The target is a DUF2283 domain-containing protein from candidate bacterial phyla, possibly just one domain of it.

Target sequence: MKITYDKKVDAMYIKLNDKKPYHITKKVTDNVLVDYSKDGKVVGLEVLDASRNVVLPTKKEKISVESL

The binder is a nanobody, starting from: QVQLQESGGGLVQPGGSLRLSCIASGRTLSIYTIGWFRQVPGKERTFVSGIKWGDDVPYYVNSVKGRFTISRDRAKNTVYLQMNSLKPEDTAVYYCAARLDYTSYGYWGQGTQVTVSS

Predicted starting complex, target first:
């Protein structure tokens, strides 16, 4: 999983699947776009106006993965 | 590779309207997004609006929402930026740009001047 931030656009991208090619984008809200592969798997998420809508990650921050 | 050509800039009074065009050529099937940026001399380019090439999903920065509309003519490989209710602070060189994936914009047009003045 790869997270990128484009400061010039103020857009964050979360690459969730690097094994499938992008096919189509759907708008979920004004600031959240989802990229899908041709077989309907989520390949990534784009958050627009990211500095106002999410806490942007830094290298200092921990990322936890928990099974619930 | 992708080539981009802007047109439609000019001088307009406050409250007026302009429509910018961006014609894309070359490997246009590879485009992920076309975006508009603007630049005032001495400052960095700032993002204005973008459109997803495959699905025509538009998005805008807050300062232009409600005044600017981005659209696309698929038959002409052309993206439009309709700019209404123009203000002096909209004065800038406007650039059309393309990216081929979620990374940075890598293909740029030459720019078109928009001047909003009395």
């Amino acid at each position: 999983m790869k997270i990128t931030y484009d400061k010039k656009v103020d857009a964050m991208y979360i690459k969730l699947n690097d094994k499938k090619p992008y096919h189509i984008t759907k708008k979920v809200t004004d600031n959240v776009l989802v990229d899908y592969s041709k077989d309907g798997k989520v390949v990534g998420l784009e958050v627009l106006d990211a500095s106002r809508n999410v806490v942007l990650p830094t290298k200092k921050e921990k990322i936890s993965v928990e099974s619930l | 590779q992708v080539q981009l050509q802007e047109s439609g800039g000019g001088l307009v009074q406050p409250g007026g309207s302009l429509r910018l065009s961006c014609i894309a050529s070359g490997r246009t099937l590879s485009i992920y997004t076309i975006g508009w940026f603007r630049q005032v001399p001495g400052k960095e380019r700032t993002f204005v609006s973008g459109i997803k090439w495959g699905d025509d999903v538009p998005y805008y920065v807050n300062s232009v929402k409600g005044r600017f509309t981005i659209s696309r003519d698929r038959a002409k490989n052309t993206v439009y930026l309709q700019m209404n209710s123009l203000k002096p602070e909209d004065t800038a060189v406007y650039y059309c740009a393309a990216r081929l994936d979620y990374t940075s914009y890598g293909y740029w047009g030459q720019g078109t001047q928009v001047t909003v003045s009395s």

The target site is mostly strands and loops, mixing nonpolar and aromatic residues (Val9, Tyr13, Tyr22, Leu48) with acids (Asp35, Glu46) and lysines. Numbering is sequential along each chain, not by an antibody scheme. Substitutions are always in the binder, and the residues they touch are the target's. All structures and outcomes here are computed predictions, not experimental measurements.

## Trial 1

Q: Tyr102 rests against target Tyr13 and Lys15, and Ser104 grazes Asp6. What happens with arginine in place of Tyr102 and alanine in place of Ser104?

A: The pair is predicted to be very damaging, and no reliable binding pose emerges. Lost aromatic packing may contribute.

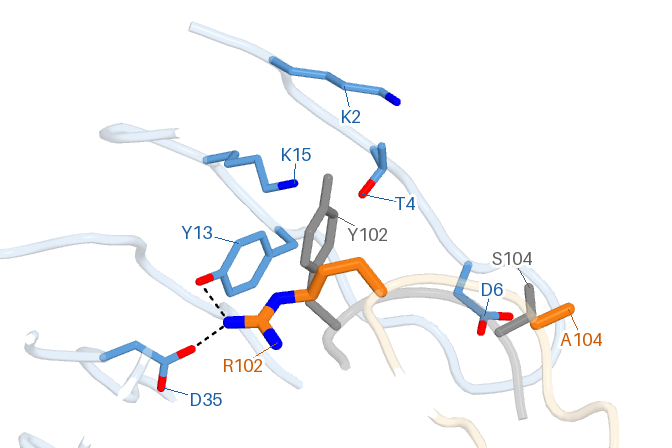
Arg102 and Ala104 near target Asp6, Tyr13 and Lys15, with old side chains gray, new ones orange and target residues blue. The close-ups each come from a single predicted structure, whose polar contacts are dashed; the text follows the consensus of the predictions, so the two can differ.

## Trial 2

Q: Lys52 touches target Thr25 and forms a salt bridge with Glu46, while Val57 meets Lys27. What about asparagine in place of Lys52 and methionine in place of Val57?

A: The calculation strongly disfavors them and cannot place the binder confidently. Neutral asparagine cannot keep the salt bridge, a plausible cost.

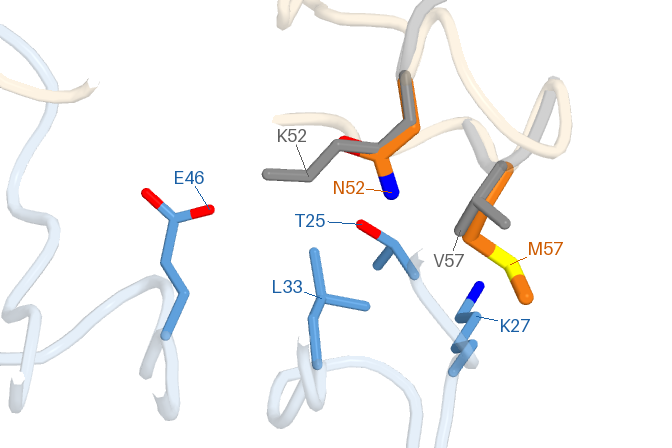
Asn52 and Met57, overlaid on the earlier pose, near target Thr25, Lys27 and Glu46.

## Trial 3

Q: Tyr32 lies against target Tyr22 and hydrogen-bonds to Asp35, Asp55 touches Ile24 and bonds to Thr25's backbone, and Tyr105 covers Val9. How do glutamate in place of Tyr32, serine in place of Asp55 and arginine in place of Tyr105 fare?

A: They are predicted to be severely damaging, leaving the pose uncertain. Glutamate may be repelled by target Asp35.

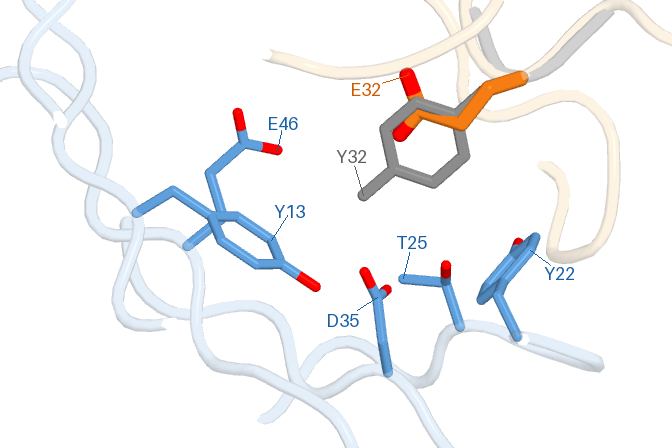
Glu32, overlaid on the earlier pose, near target Tyr22 and Asp35.

## Trial 4

Q: Lys52 pairs with target Glu46, Pro58 brushes Lys27, and Tyr102 meets Tyr13 and Lys15. What follows from asparagine in place of Lys52, leucine in place of Pro58 and phenylalanine in place of Tyr102?

A: This set is heavily disfavored by the calculation, with no dependable pose. It shares Asn52 with trial 2, suggesting, without isolating, a need for positive charge there.

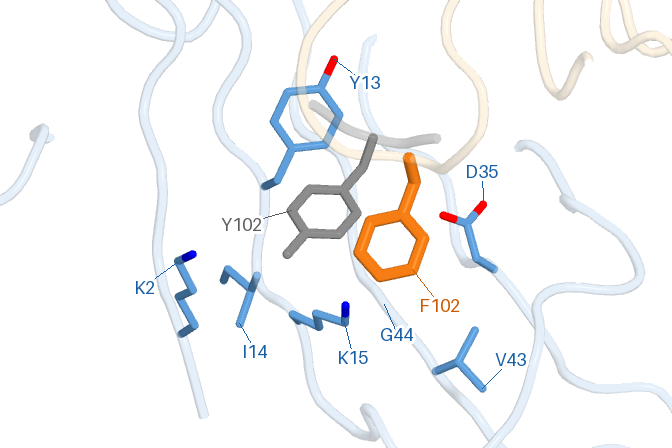
Phe102 near target Tyr13 and Lys15.

## Trial 5

Q: Tyr59 contacts target Leu48, Arg99 forms a salt bridge with Glu46, and Tyr105 touches Val9. What about valine in place of Tyr59, asparagine in place of Arg99 and tryptophan in place of Tyr105?

A: The predicted damage is large, and the binder's placement is unresolved. Losing a salt bridge and the ring against Leu48 could both matter.

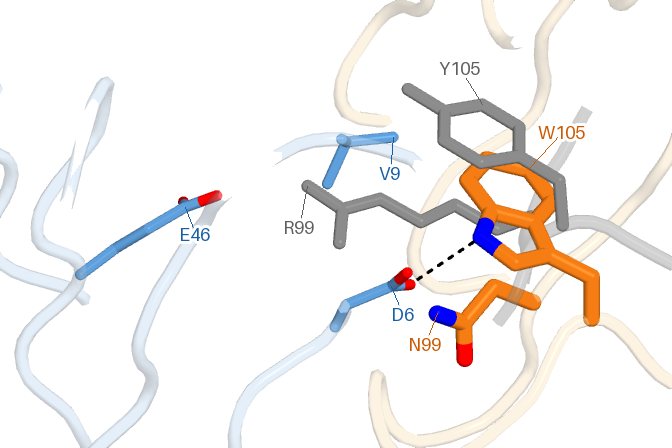
Trp105 and Asn99 near target Val9 and Glu46.

## Trial 6

Q: Tyr32 engages target Tyr22 and Asp35, and Tyr59 meets Leu48. How do proline in place of Tyr32 and valine in place of Tyr59 fare?

A: Together they are strongly disfavored by the calculation, yielding no trustworthy pose. Both probably lack tyrosine's reach, and proline also constrains the backbone.

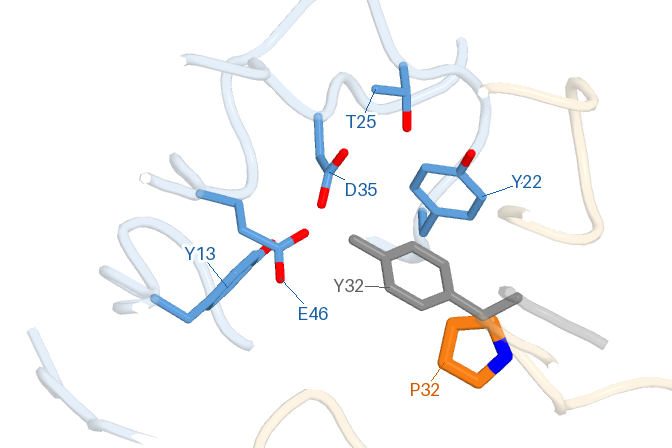
Pro32 near target Tyr22 and Asp35.

## Trial 7

Q: Tyr59 touches target Leu48, and Tyr102 touches Tyr13 and Lys15. What happens with phenylalanine in place of Tyr59 and methionine in place of Tyr102?

A: The pair is predicted to be tolerated, with no clear gain, and is not kept. The pose changes: Phe59 meets target Tyr22, Ile24 and Thr25, while Met102 meets Tyr22 and Val43. This new packing may offset what is lost.

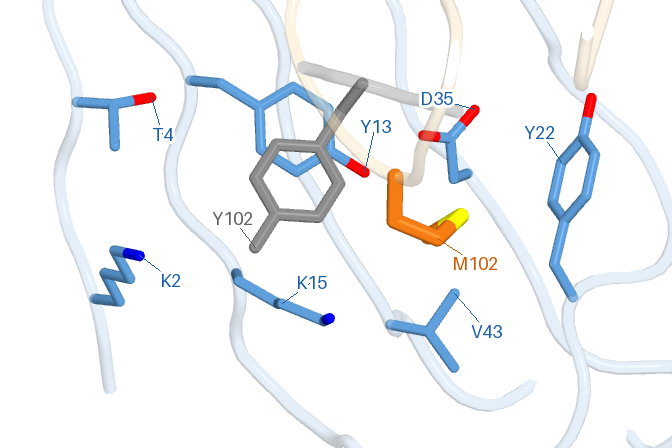
Met102 with target Tyr13, Tyr22 and Val43.

## Trial 8

Q: Val57 contacts target Lys27, Tyr59 contacts Leu48, and Tyr102 contacts Tyr13 and Lys15. What about glutamate in place of Val57, valine in place of Tyr59 and glutamine in place of Tyr102?

A: The calculation sharply disfavors the combination and finds no convincing pose. Removing two rings probably sacrifices too much packing.

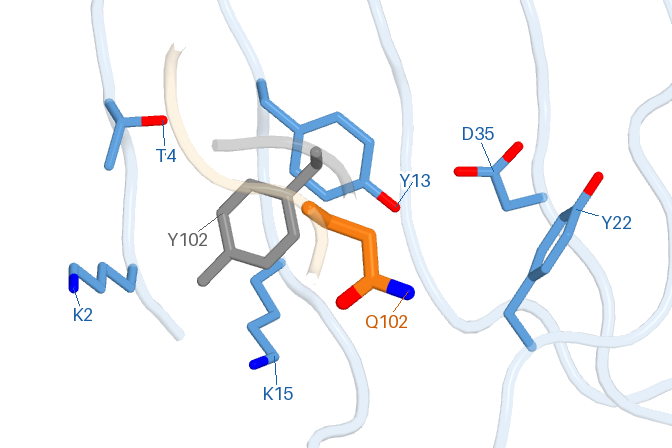
Gln102 near target Tyr13 and Lys15.

## Trial 9

Q: Tyr32 sits against target Tyr22 and Asp35, and Ser104 just reaches Asp6. What comes of arginine in place of both Tyr32 and Ser104?

A: This is predicted to be damaging, and the pose is uncertain. Positive charge near these acids is apparently not enough, perhaps because tyrosine's shape matters.

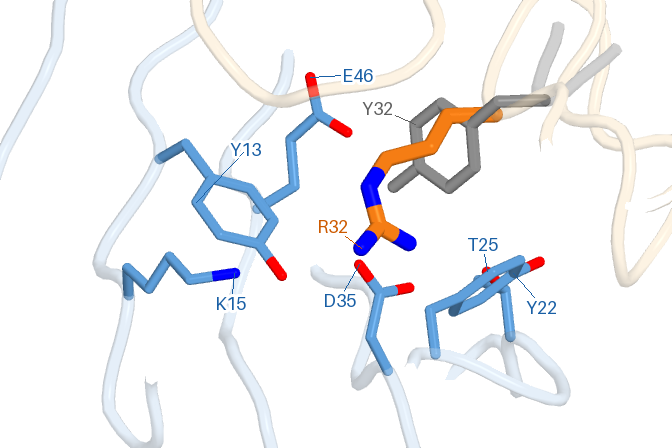
Arg32 near target Tyr22, Asp35 and Glu46.

## Trial 10

Q: Lys52 contacts target Thr25 and Glu46, and Tyr59 contacts Leu48. How do arginine in place of Lys52 and phenylalanine in place of Tyr59 fare?

A: They are predicted to be advantageous, and this variant replaces the starting sequence as the working design. Arg52 forms salt bridges with both target Asp35 and Glu46 and hydrogen-bonds to Thr25, while Phe59 lies against Leu33 and Leu48. Arginine's broad charged group seems suited to spanning two acids, and a nonpolar ring to the leucines, though their contributions cannot be separated.

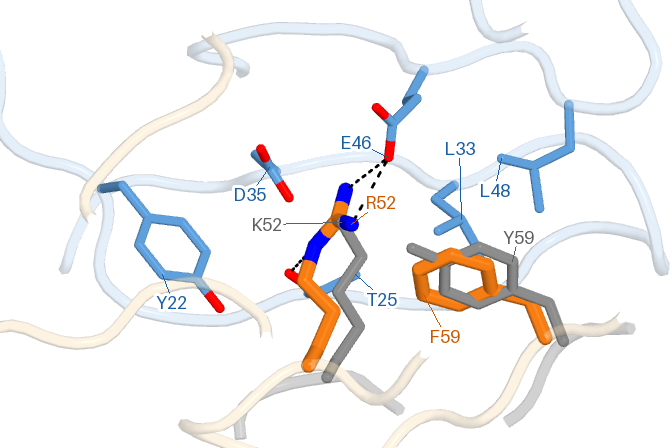
Arg52 and Phe59 near target Leu33, Asp35, Glu46 and Leu48.

## Trial 11

Q: Gly54 grazes target Tyr22, and Tyr105 covers Val9. What about lysine in place of Gly54 and phenylalanine in place of Tyr105?

A: The calculation favors the pair, and both join the working design. Lys54 rests on target His23 and hydrogen-bonds to its backbone, while Phe105 stays on Val9. Binder Phe37 gains contact with target Lys8, and Val57 loses Lys27. The added reach to His23 may explain part of the gain.

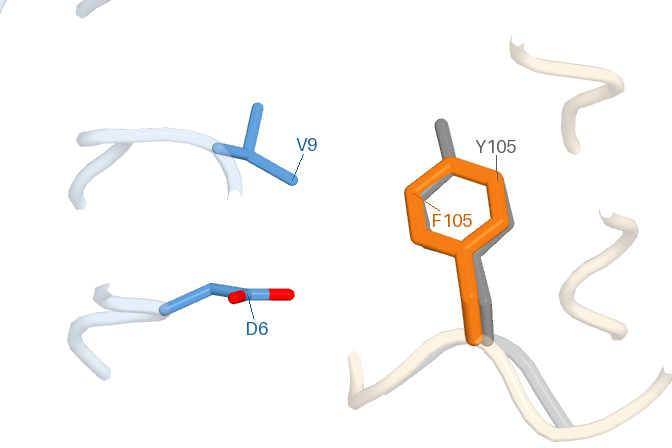
Phe105 near target Asp6 and Val9.

## Trial 12

Q: Lys54 bonds to target His23's backbone, while Asp55 touches Ile24 and bonds to Thr25's backbone. What happens with serine in place of Lys54 and glutamine in place of Asp55?

A: These substitutions are predicted to be very damaging. Ser54 touches and hydrogen-bonds to target Tyr22, and Gln55 keeps only Ile24. Losing both bonds to the target backbone at once may be responsible.

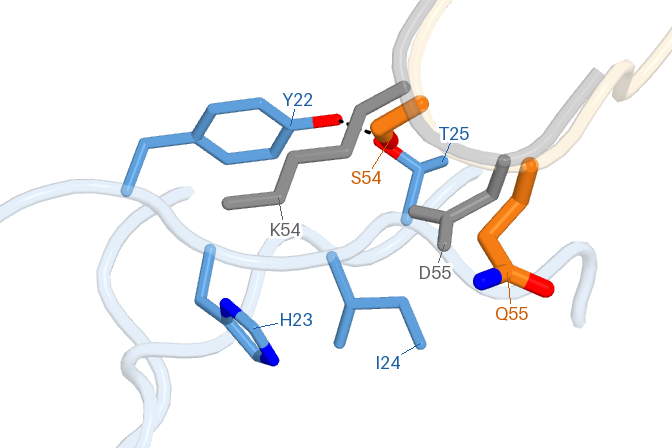
Ser54 and Gln55 near target Tyr22, His23, Ile24 and Thr25.

## Trial 13

Q: Tyr32 meets target Tyr22 and Asp35, and Tyr102 meets Tyr13 and Lys15. What follows from alanine in place of Tyr32 and arginine in place of Tyr102?

A: The variant is strongly disfavored by the calculation. Ala32 makes no lasting contact, while Arg102 touches target Tyr13 and Tyr22 and pairs with Asp35. Elsewhere, binder Asp55 gains a bond to Tyr22, but contacts with target Lys8 and packing against His23 disappear. The new salt bridge apparently cannot make up for two lost rings.

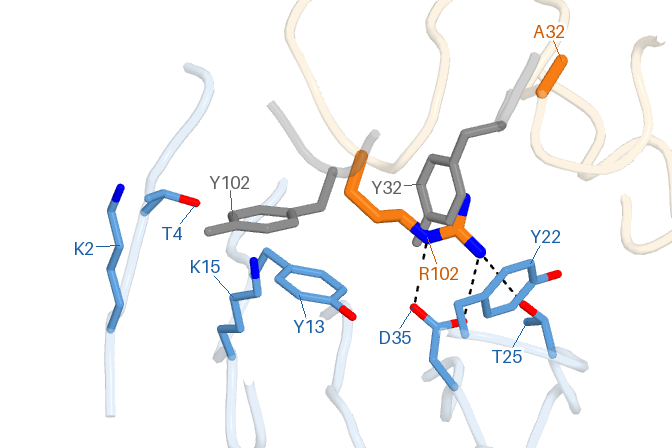
Ala32 and Arg102 near target Tyr13, Tyr22 and Asp35.

## Trial 14

Q: Asp55 contacts target Ile24 and Thr25's backbone, Asp56 has no stable partner, and Thr103 brushes Asp6. What about alanine in place of Asp55, glycine in place of Asp56 and leucine in place of Thr103?

A: The set is predicted to be advantageous and enters the working design. Ala55 gives up the hydrogen bond but fits against target Ile24 and Thr25, Gly56 remains unengaged, and Leu103 grazes Thr4. Binder Val57 shifts from target Thr25 to Lys27, and Phe37 loses Lys8. These contacts do not clearly explain the gain, though shedding two negative charges might help near an acidic patch.

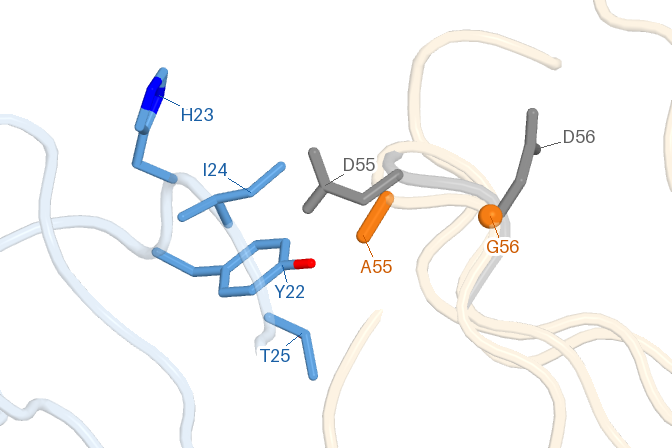
Ala55 and Gly56 near target Ile24 and Thr25.

## Trial 15

Q: Tyr32 engages target Tyr22 and Asp35, Tyr102 meets Tyr13 and Lys15, and Ser104 skims Asp6. How do histidine in place of Tyr32, arginine in place of Tyr102 and aspartate in place of Ser104 fare?

A: The calculation disfavors them. His32 retains the Tyr22 contact and Asp35 bond, but Arg102 and Asp104 find no steady partners, and hydrogen bonds to target His23's backbone and Asp49 vanish. Lost packing at position 102 probably contributes.

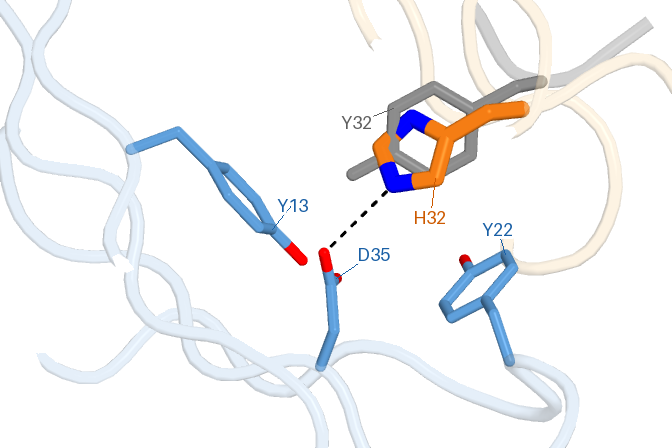
His32 near target Tyr13, Tyr22 and Asp35.

## Trial 16

Q: Val57 touches target Lys27, and Tyr102 touches Tyr13 and Lys15. What comes of isoleucine in place of Val57 and lysine in place of Tyr102?

A: The pair is predicted to be highly damaging. Ile57 spreads across target Thr25, Lys26 and Lys27, while Lys102 keeps only Tyr13. Binder Pro58 loses its backbone bond to Lys27, and binder Lys65 its salt bridge with Asp30. Extra bulk may displace the loop, and target Lys15 may repel Lys102.

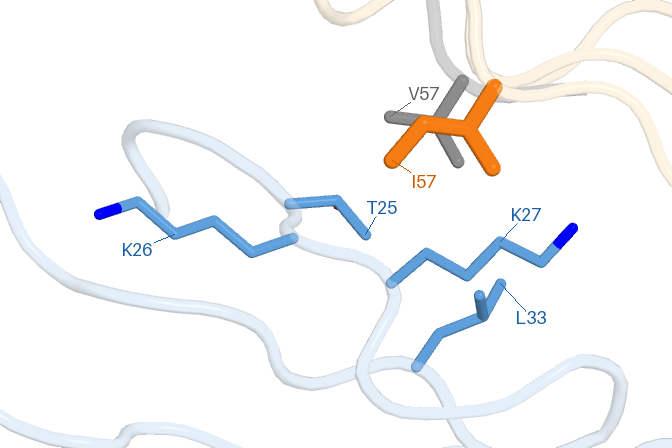
Ile57 near target Thr25, Lys26 and Lys27.

## What the target wants

The best design comes from trial 14 and is predicted to be far better than the start. It carries Arg52, Lys54, Ala55, Gly56, Phe59, Leu103 and Phe105.

Final sequence: QVQLQESGGGLVQPGGSLRLSCIASGRTLSIYTIGWFRQVPGKERTFVSGIRWKAGVPFYVNSVKGRFTISRDRAKNTVYLQMNSLKPEDTAVYYCAARLDYLSFGYWGQGTQVTVSS

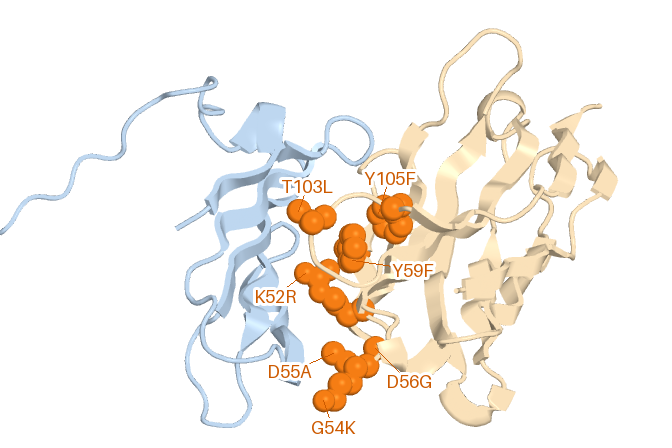
The final complex, with the target pale blue, the binder pale orange and side chains that differ from the start as orange spheres.

The predictions favor well-placed positive charge on the binder: Arg52 spanning target Asp35 and Glu46, Arg99 pairing with Glu46, and Lys54 reaching His23. Around these they favor aromatic rings, with Tyr32 on target Tyr22 and Asp35, Tyr102 on Tyr13 and Lys15, Phe59 on Leu33 and Leu48, and Phe37, Phe47 and Phe105 around Val9. Compact, nonpolar Ala55 and Val57 appear to suit the target stretch from Ile24 to Lys27.

The calculations disfavor combinations that neutralize binder position 52 or 99, shrink 59 to valine, replace Tyr32, or put a positive charge at 102. Because every trial combines substitutions, these preferences at single positions remain inferences.